Interviewer: The site poses a double chemical problem: an exposed strand offers backbone hydrogen bonds, while the aromatic and aliphatic side chains beside it need shelter from water. It belongs to a DUF72 domain-containing protein from a Verrucomicrobiae bacterium.

The target: MSRGWRYAVEIRNRNWLHPEYFAMLRQHGVAHVYNHWTRMPPITEQLELLPARECPFIVGRWLLSPGRSLEWAREQFEPFHQLREIDPAAREAMTELIRGAIEEEPRRPAYLYVGNELEGNALHTIADILESVALA

The starting minibinder, 71 residues long: RRRRRRFHFRKFTAKSLRDAILLLSRLSRRFPPKRRFFQDLIPFFKKVVDDDDDDLDVVFFIVEDDDDDDR

A model of the two together, with the target as the first chain:
Amino acid sequence: MSRGWRYAVEIRNRNWLHPEYFAMLRQHGVAHVYNHWTRMPPITEQLELLPARECPFIVGRWLLSPGRSLEWAREQFEPFHQLREIDPAAREAMTELIRGAIEEEPRRPAYLYVGNELEGNALHTIADILESVALA
Amino acid sequence: RRRRRRFHFRKFTAKSLRDAILLLSRLSRRFPPKRRFFQDLIPFFKKVVDDDDDDLDVVFFIVEDDDDDDR
């Protein structure tokens, strides 16, 4: 079979980061979505609990700095046309996941999303990260 | 978007235990290779919701393996 489906699950509460849950993901070949989200621990902590090499492929979503509400971010960062506030922990996690995806064998697909609510403009964040990874 | 890949994402969201159970039943039928995975999640979700009294907030992503630009 030359075609198939890749499955990933994003949980949005830290209480779900449990060994039993991760065992179900591994057993069934399902990826954990590493997410930077108000109710989740930092992605670096998620990586300590489930290293990226244990996922069949990489999914990362940087949505909102921990502890912030979407309402606050929209009010402060609207109209999302420039970087407003840098999140160094988010950027460190982005770099780690990108480098892991590039450097690990066998290579696995990586699906990475950055939201405008994170730093004010997702395209600028992505550009900064790609430049940083290329220079290293 | 700066993902640099073309693929078809299907995104399914549930924000309550009742909605998640209904969604998992549908996903089990629509995506047979992971039927057991979706069915095994039901009792796990019930345990977690009971313990924390949190609103369930979960997203399922299903992506086609074939990353074909000509689709």
């Amino acid at each position: 079979m030359s075609r198939g489906w890749r499955y990933a699950v994003e949980i949005r509460n830290r209480n779900w980061l449990h060994p039993e849950y991760f065992a179900m993901l591994r057993q069934h070949g399902v990826a954990h979505v590493y997410n930077h989200w108000t109710r989740m621990p930092p992605i670096t902590e998620q990586l300590e609990l489930l290293p990226a090499r244990e996922c069949p492929f990489i999914v990362g979503r940087w949505l909102l700095s921990p502890g912030r509400s979407l309402e606050w971010a929209r009010e402060q960062f609207e109209p999302f046309h420039q970087l407003r506030e840098i999140d160094p922990a988010a950027r460190e996690a982005m770099t780690e996941l990108i480098r892991g995806a590039i450097e690990e064998e066998p290579r696995r697909p990586a699906y990475l999303y950055v939201g405008n609510e994170l730093e004010g403009n997702a395209l600028h964040t992505i550009a900064d990260i790609l430049e940083s990874v290329a220079l290293a | 978007r700066r993902r640099r890949r073309r693929f078809h994402f299907r995104k399914f969201t549930a924000k309550s235990l009742r909605d998640a159970i209904l969604l998992l039943s549908r996903l089990s039928r629509r995506f047979p290779p992971k039927r057991r995975f979706f069915q095994d999640l039901i009792p796990f979700f019930k345990k977690v919701v009971d313990d924390d009294d949190d609103d369930l907030d979960v997203v399922f992503f299903i992506v086609e393996d074939d990353d074909d630009d000509d689709r």

How does it meet that problem?

Designer: All structures and binding effects here are predictions from computer models, not measurements. The binder's second strand pairs with the target's strand, its second helix covers target W16, M24, H28 and their neighbors, and its first strand touches target Y111. Each variant mutates the incumbent, the best binder so far.

Interviewer: What does F to M at position 31 do?

Designer: It brings a large predicted loss. This binder loop residue rests against target W5 and Y7, and with methionine the binder cannot be placed reliably. Those target rings probably need a flat, rigid partner.

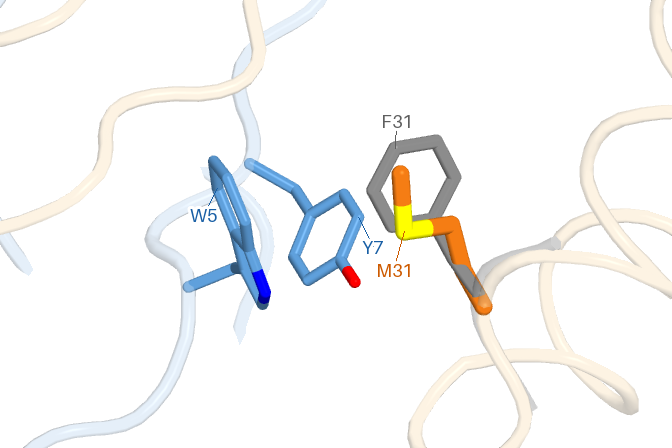
F to M at position 31 beside target W5 and Y7, with the old side chain gray, the new one orange and target residues blue. Only one of the repeated predictions is pictured each time, with dashes for its possible hydrogen bonds; only those that persist from model to model count as bonds in the text.

Interviewer: And F to V at position 61?

Designer: That ranks lower. The second strand keeps its backbone hydrogen bond to target A8, but valine leans on A8 instead of reaching target V33 and R61. The ring's reach seems to matter beyond strand pairing.

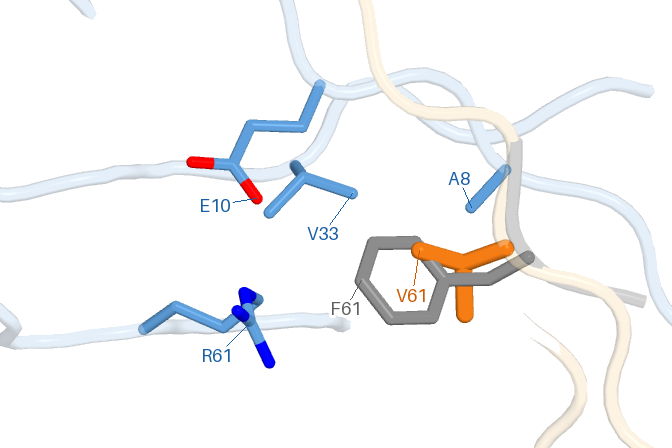
F to V at position 61, with target A8, V33 and R61.

Interviewer: What about R to Y at position 1?

Designer: The calculation disfavors it. The terminal arginine has no lasting partner, whereas tyrosine meets target I98 and L130. Binder D52 loses its hydrogen bond to target N15, so the new contacts may come at a price elsewhere.

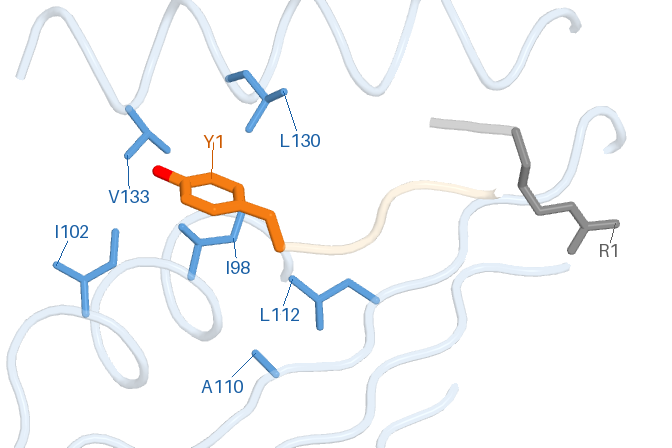
R to Y at position 1 near target I98 and L130, with the old binder overlaid on the new pose.

Interviewer: How does F to L at position 37 fare?

Designer: It is predicted to be severely damaging. From the second helix, binder F37 nestles among target V9, L25, H28 and V30, while leucine yields no dependable binding arrangement. A smaller hydrophobic side chain apparently cannot fill that space.

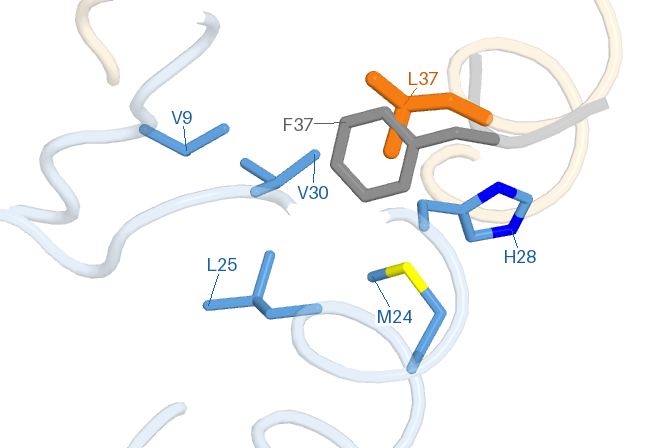
F to L at position 37 among target V9, L25, H28 and V30.

Interviewer: Back at the terminus, R to G at position 1?

Designer: The ranking hardly moves. Neither residue holds on to the target, though binder V49 gains contact with target W16. The arginine looks dispensable, suggesting that tyrosine's penalty comes from what it adds.

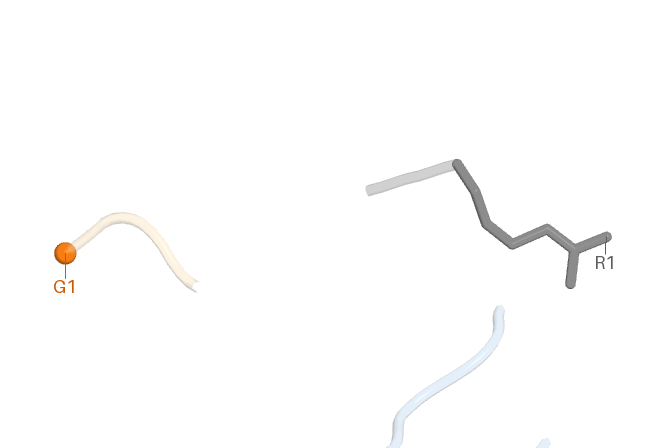
R to G at position 1, with the old binder overlaid on the new pose.

Interviewer: What happens with V to M at position 48?

Designer: A predicted gain, and this variant becomes the incumbent. Both side chains touch target W16 from the second helix. The longer, flexible methionine may fit more closely over the broad indole ring.

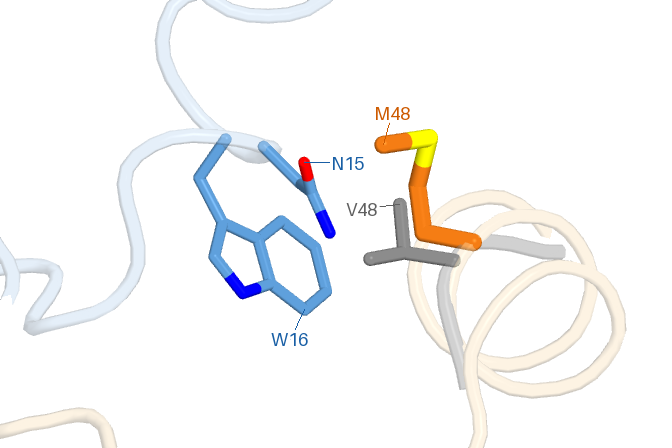
V to M at position 48 beside target N15 and W16.

Interviewer: And D to E at position 66?

Designer: It is predicted to be tolerated, without benefit, so the incumbent stays. Neither acid at this strand position engages the target consistently.

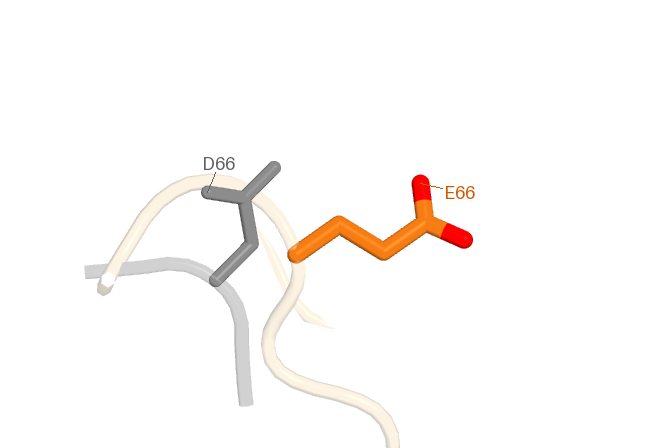
D to E at position 66 of the binder.

Interviewer: How about F to L at position 45?

Designer: This variant ranks lower. Leucine gives up the helix position's contact with target W16. New contacts elsewhere, including binder V58 against that tryptophan, do not seem to replace the aromatic pairing.

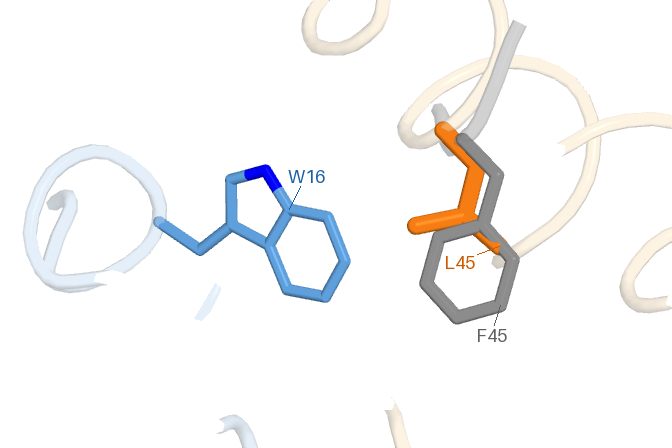
F to L at position 45, with target W16.

Interviewer: What comes of V to R at position 63?

Designer: It ranks about level and is not kept. The backbone bond to target R6 and the contact with target Y111 persist, but arginine puts positive charge near R6. Binder F7 gains contacts while binder D40 loses its hydrogen bond to target H28, so opposing effects may cancel.

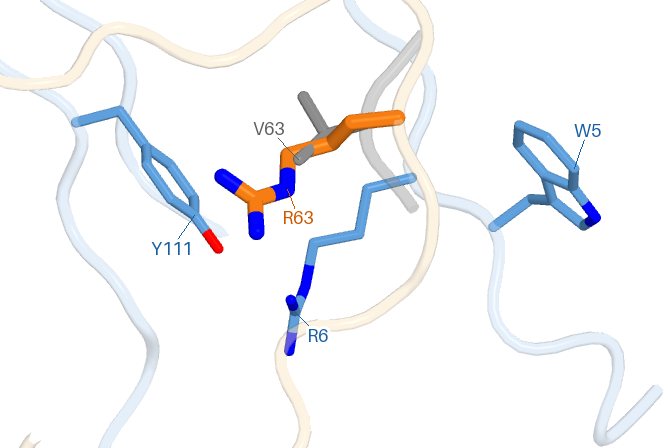
V to R at position 63, with target W5, R6 and Y111.

Interviewer: And K to L at position 34?

Designer: The calculation strongly disfavors it. The loop lysine lies against target Y7 and V30 and hydrogen-bonds to the backbone of target H28. Leucine retains only Y7, which binder F38 stops touching. Lysine probably suits this spot by combining a long nonpolar stem with a hydrogen-bond donor.

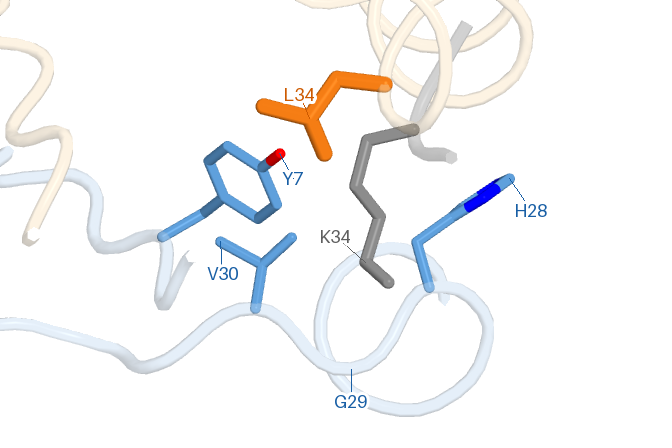
K to L at position 34, with target Y7, H28 and V30.

Interviewer: What does D to E at position 65 do?

Designer: It is predicted to be advantageous and joins M48 in the incumbent. The salt bridge to target R6 remains, although packing against it goes, and the backbone hydrogen bond moves from target G4 to R3. The extra methylene may let the strand settle differently while keeping the charges paired.

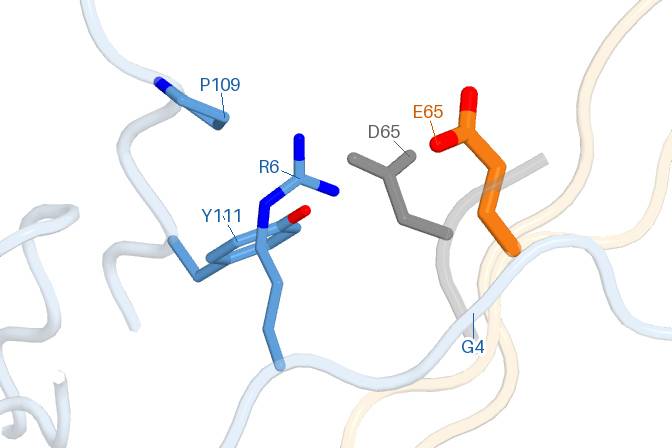
D to E at position 65, with target G4 and R6.

Interviewer: And D to N at position 40?

Designer: A predicted loss. The helix aspartate hydrogen-bonds to target H28, whereas asparagine only grazes target M24 and H28. Binder R36 also loses contact with that histidine. A charged acceptor may hold it better than a neutral amide.

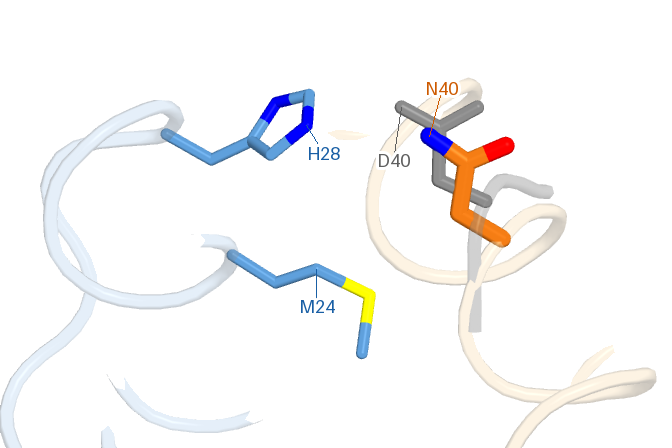
D to N at position 40, with target M24 and H28.

Interviewer: How does G in the acidic loop fare, with D to G at position 54?

Designer: It is essentially neutral in the calculation, so aspartate stays. Glycine drops a hydrogen bond that the incumbent makes to target N15, suggesting that this bond contributes little overall.

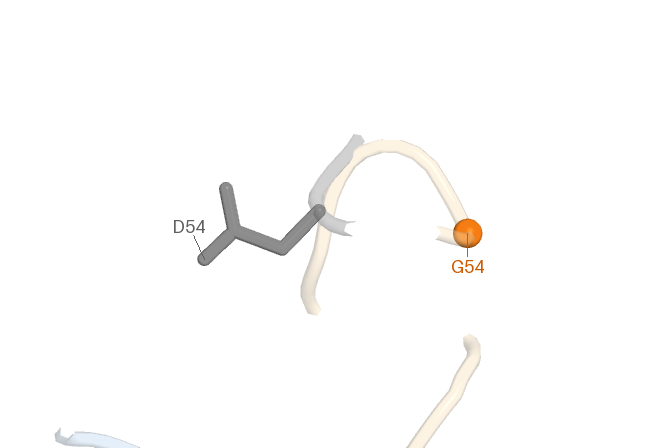
D to G at position 54, with the old binder overlaid on the new pose.

Interviewer: Next door, D to E at position 55?

Designer: The prediction is much the same, and the incumbent stands. A glancing contact with target N13 becomes a hydrogen bond involving backbone, while binder M48 loses a contact with target H18. An added bond need not mean a net gain.

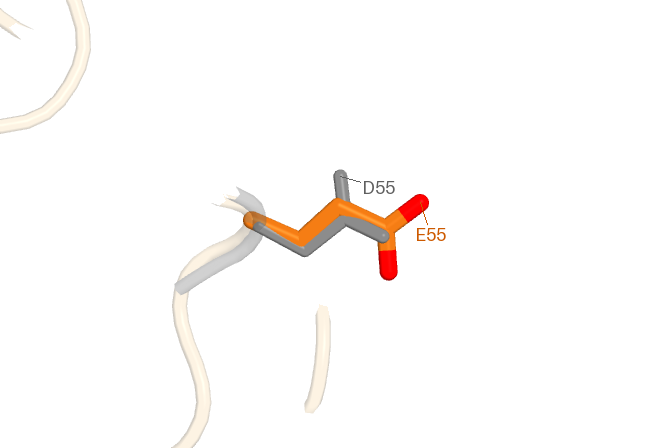
D to E at position 55 of the binder.

Interviewer: What about F to L at position 7?

Designer: It is predicted to be tolerated, though it is not adopted. On the first strand, phenylalanine sits against target Y111 and leucine scarcely reaches it. That contact seems secondary, perhaps because binder F9 and V63 also cover the tyrosine.

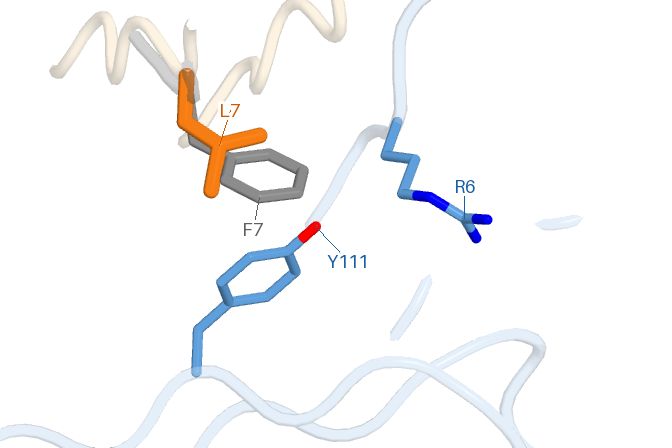
F to L at position 7, with target R6 and Y111.

Interviewer: And F to M at position 60?

Designer: It ranks lower. Both residues meet target V9 from the second strand, and some contacts appear elsewhere, so the contacts alone do not explain the loss.

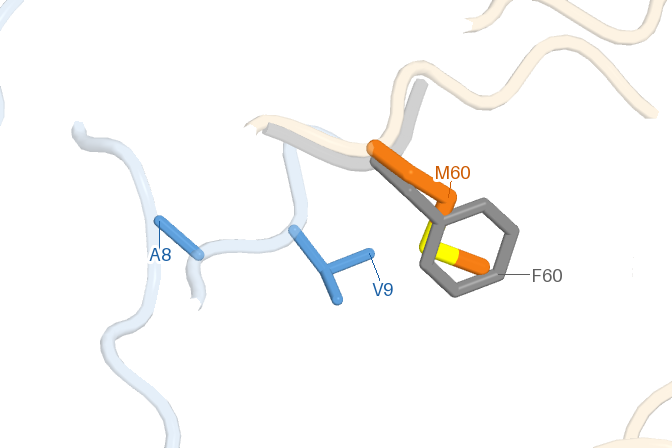
F to M at position 60, with target A8 and V9.

Interviewer: What follows from D to T at position 68?

Designer: No appreciable predicted change, so aspartate remains. Neither loop residue has a regular target partner. Elsewhere, a salt bridge to target R39 passes from binder D57 to D55.

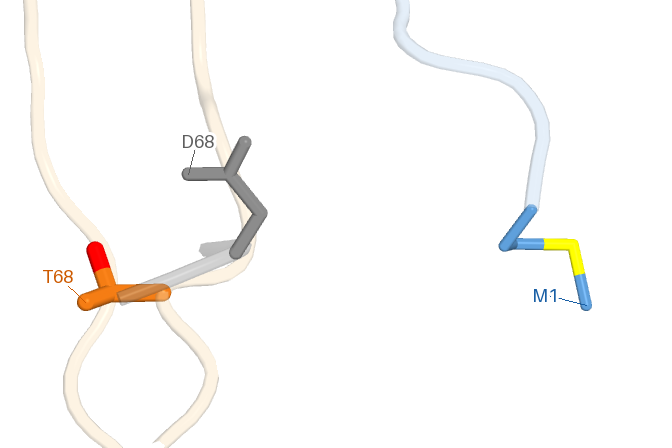
D to T at position 68, with target M1.

Interviewer: How about L to V at position 56?

Designer: The calculation favors it, making this the new incumbent. Valine still touches target W16, and binder D55 gains a backbone hydrogen bond to target N13. Binder K11 no longer sits near the like-charged target R12, although binder F44 and M48 lose target W16 and H18, respectively. The shorter side chain may let the loop seat better.

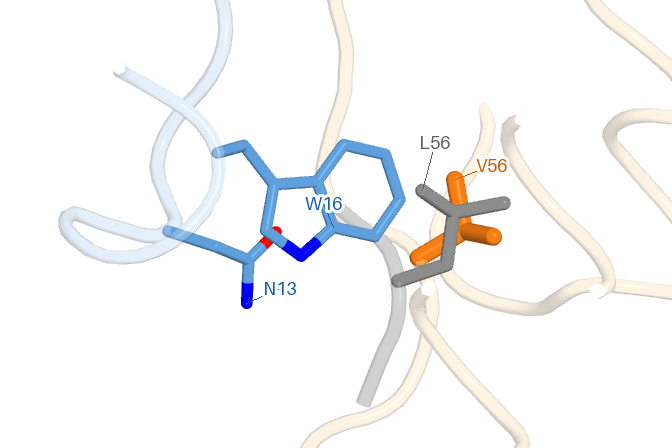
L to V at position 56, with target N13 and W16.

Interviewer: And L to F at position 41?

Designer: That ranks far lower. Leucine touches target M24 from the second helix, and phenylalanine adds target Y21, but binder D57 loses its backbone hydrogen bond to target N13. The bulkier ring may crowd the interface despite touching more of it.

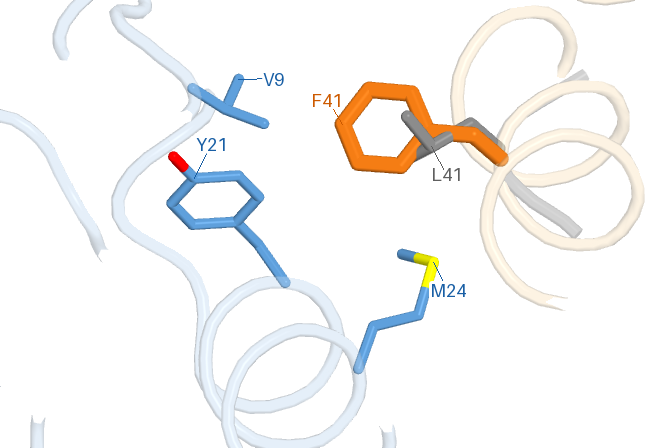
L to F at position 41, with target V9, Y21 and M24.

Interviewer: Which design comes out best overall?

Designer: The one carrying V to M at position 48, L to V at position 56 and D to E at position 65. It ranks far higher than the start, with a confidently predicted interface.

Its sequence: RRRRRRFHFRKFTAKSLRDAILLLSRLSRRFPPKRRFFQDLIPFFKKMVDDDDDDVDVVFFIVEEDDDDDR

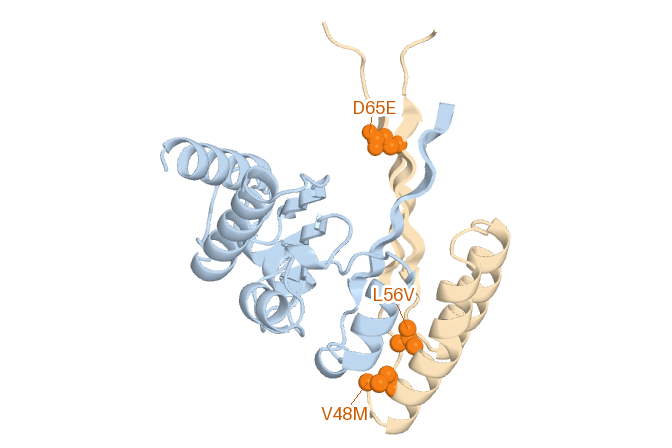
The final complex, with the target pale blue, the binder pale orange and the mutated side chains M48, V56 and E65 as orange spheres.

Interviewer: So what does this target want from a binder?

Designer: The predictions favor a paired strand flanked by closely fitted hydrophobic side chains. Binder D57, V59, F61 and V63 bond backbone to backbone with target R12, E10, A8 and R6. Phenylalanine is strongly preferred at binder position 31, against target W5 and Y7, and at 37, among target V9, L25, H28 and V30. It also outranks the alternatives tried at 45, 60 and 61. Around target W16, the calculation prefers a flexible methionine at binder position 48 and a compact valine at 56.

Among polar residues, it favors binder K34 and D40, a donor and an acceptor for target H28. It also favors glutamate at 65, although that residue's salt bridge is not among the final model's contacts. The mutations tried at binder positions 7, 54, 55, 63, 66 and 68 make little difference. The predictions argue against shrinking the key rings, removing the hydrogen bonds to target H28, or adding aromatic bulk at binder position 1 and especially 41.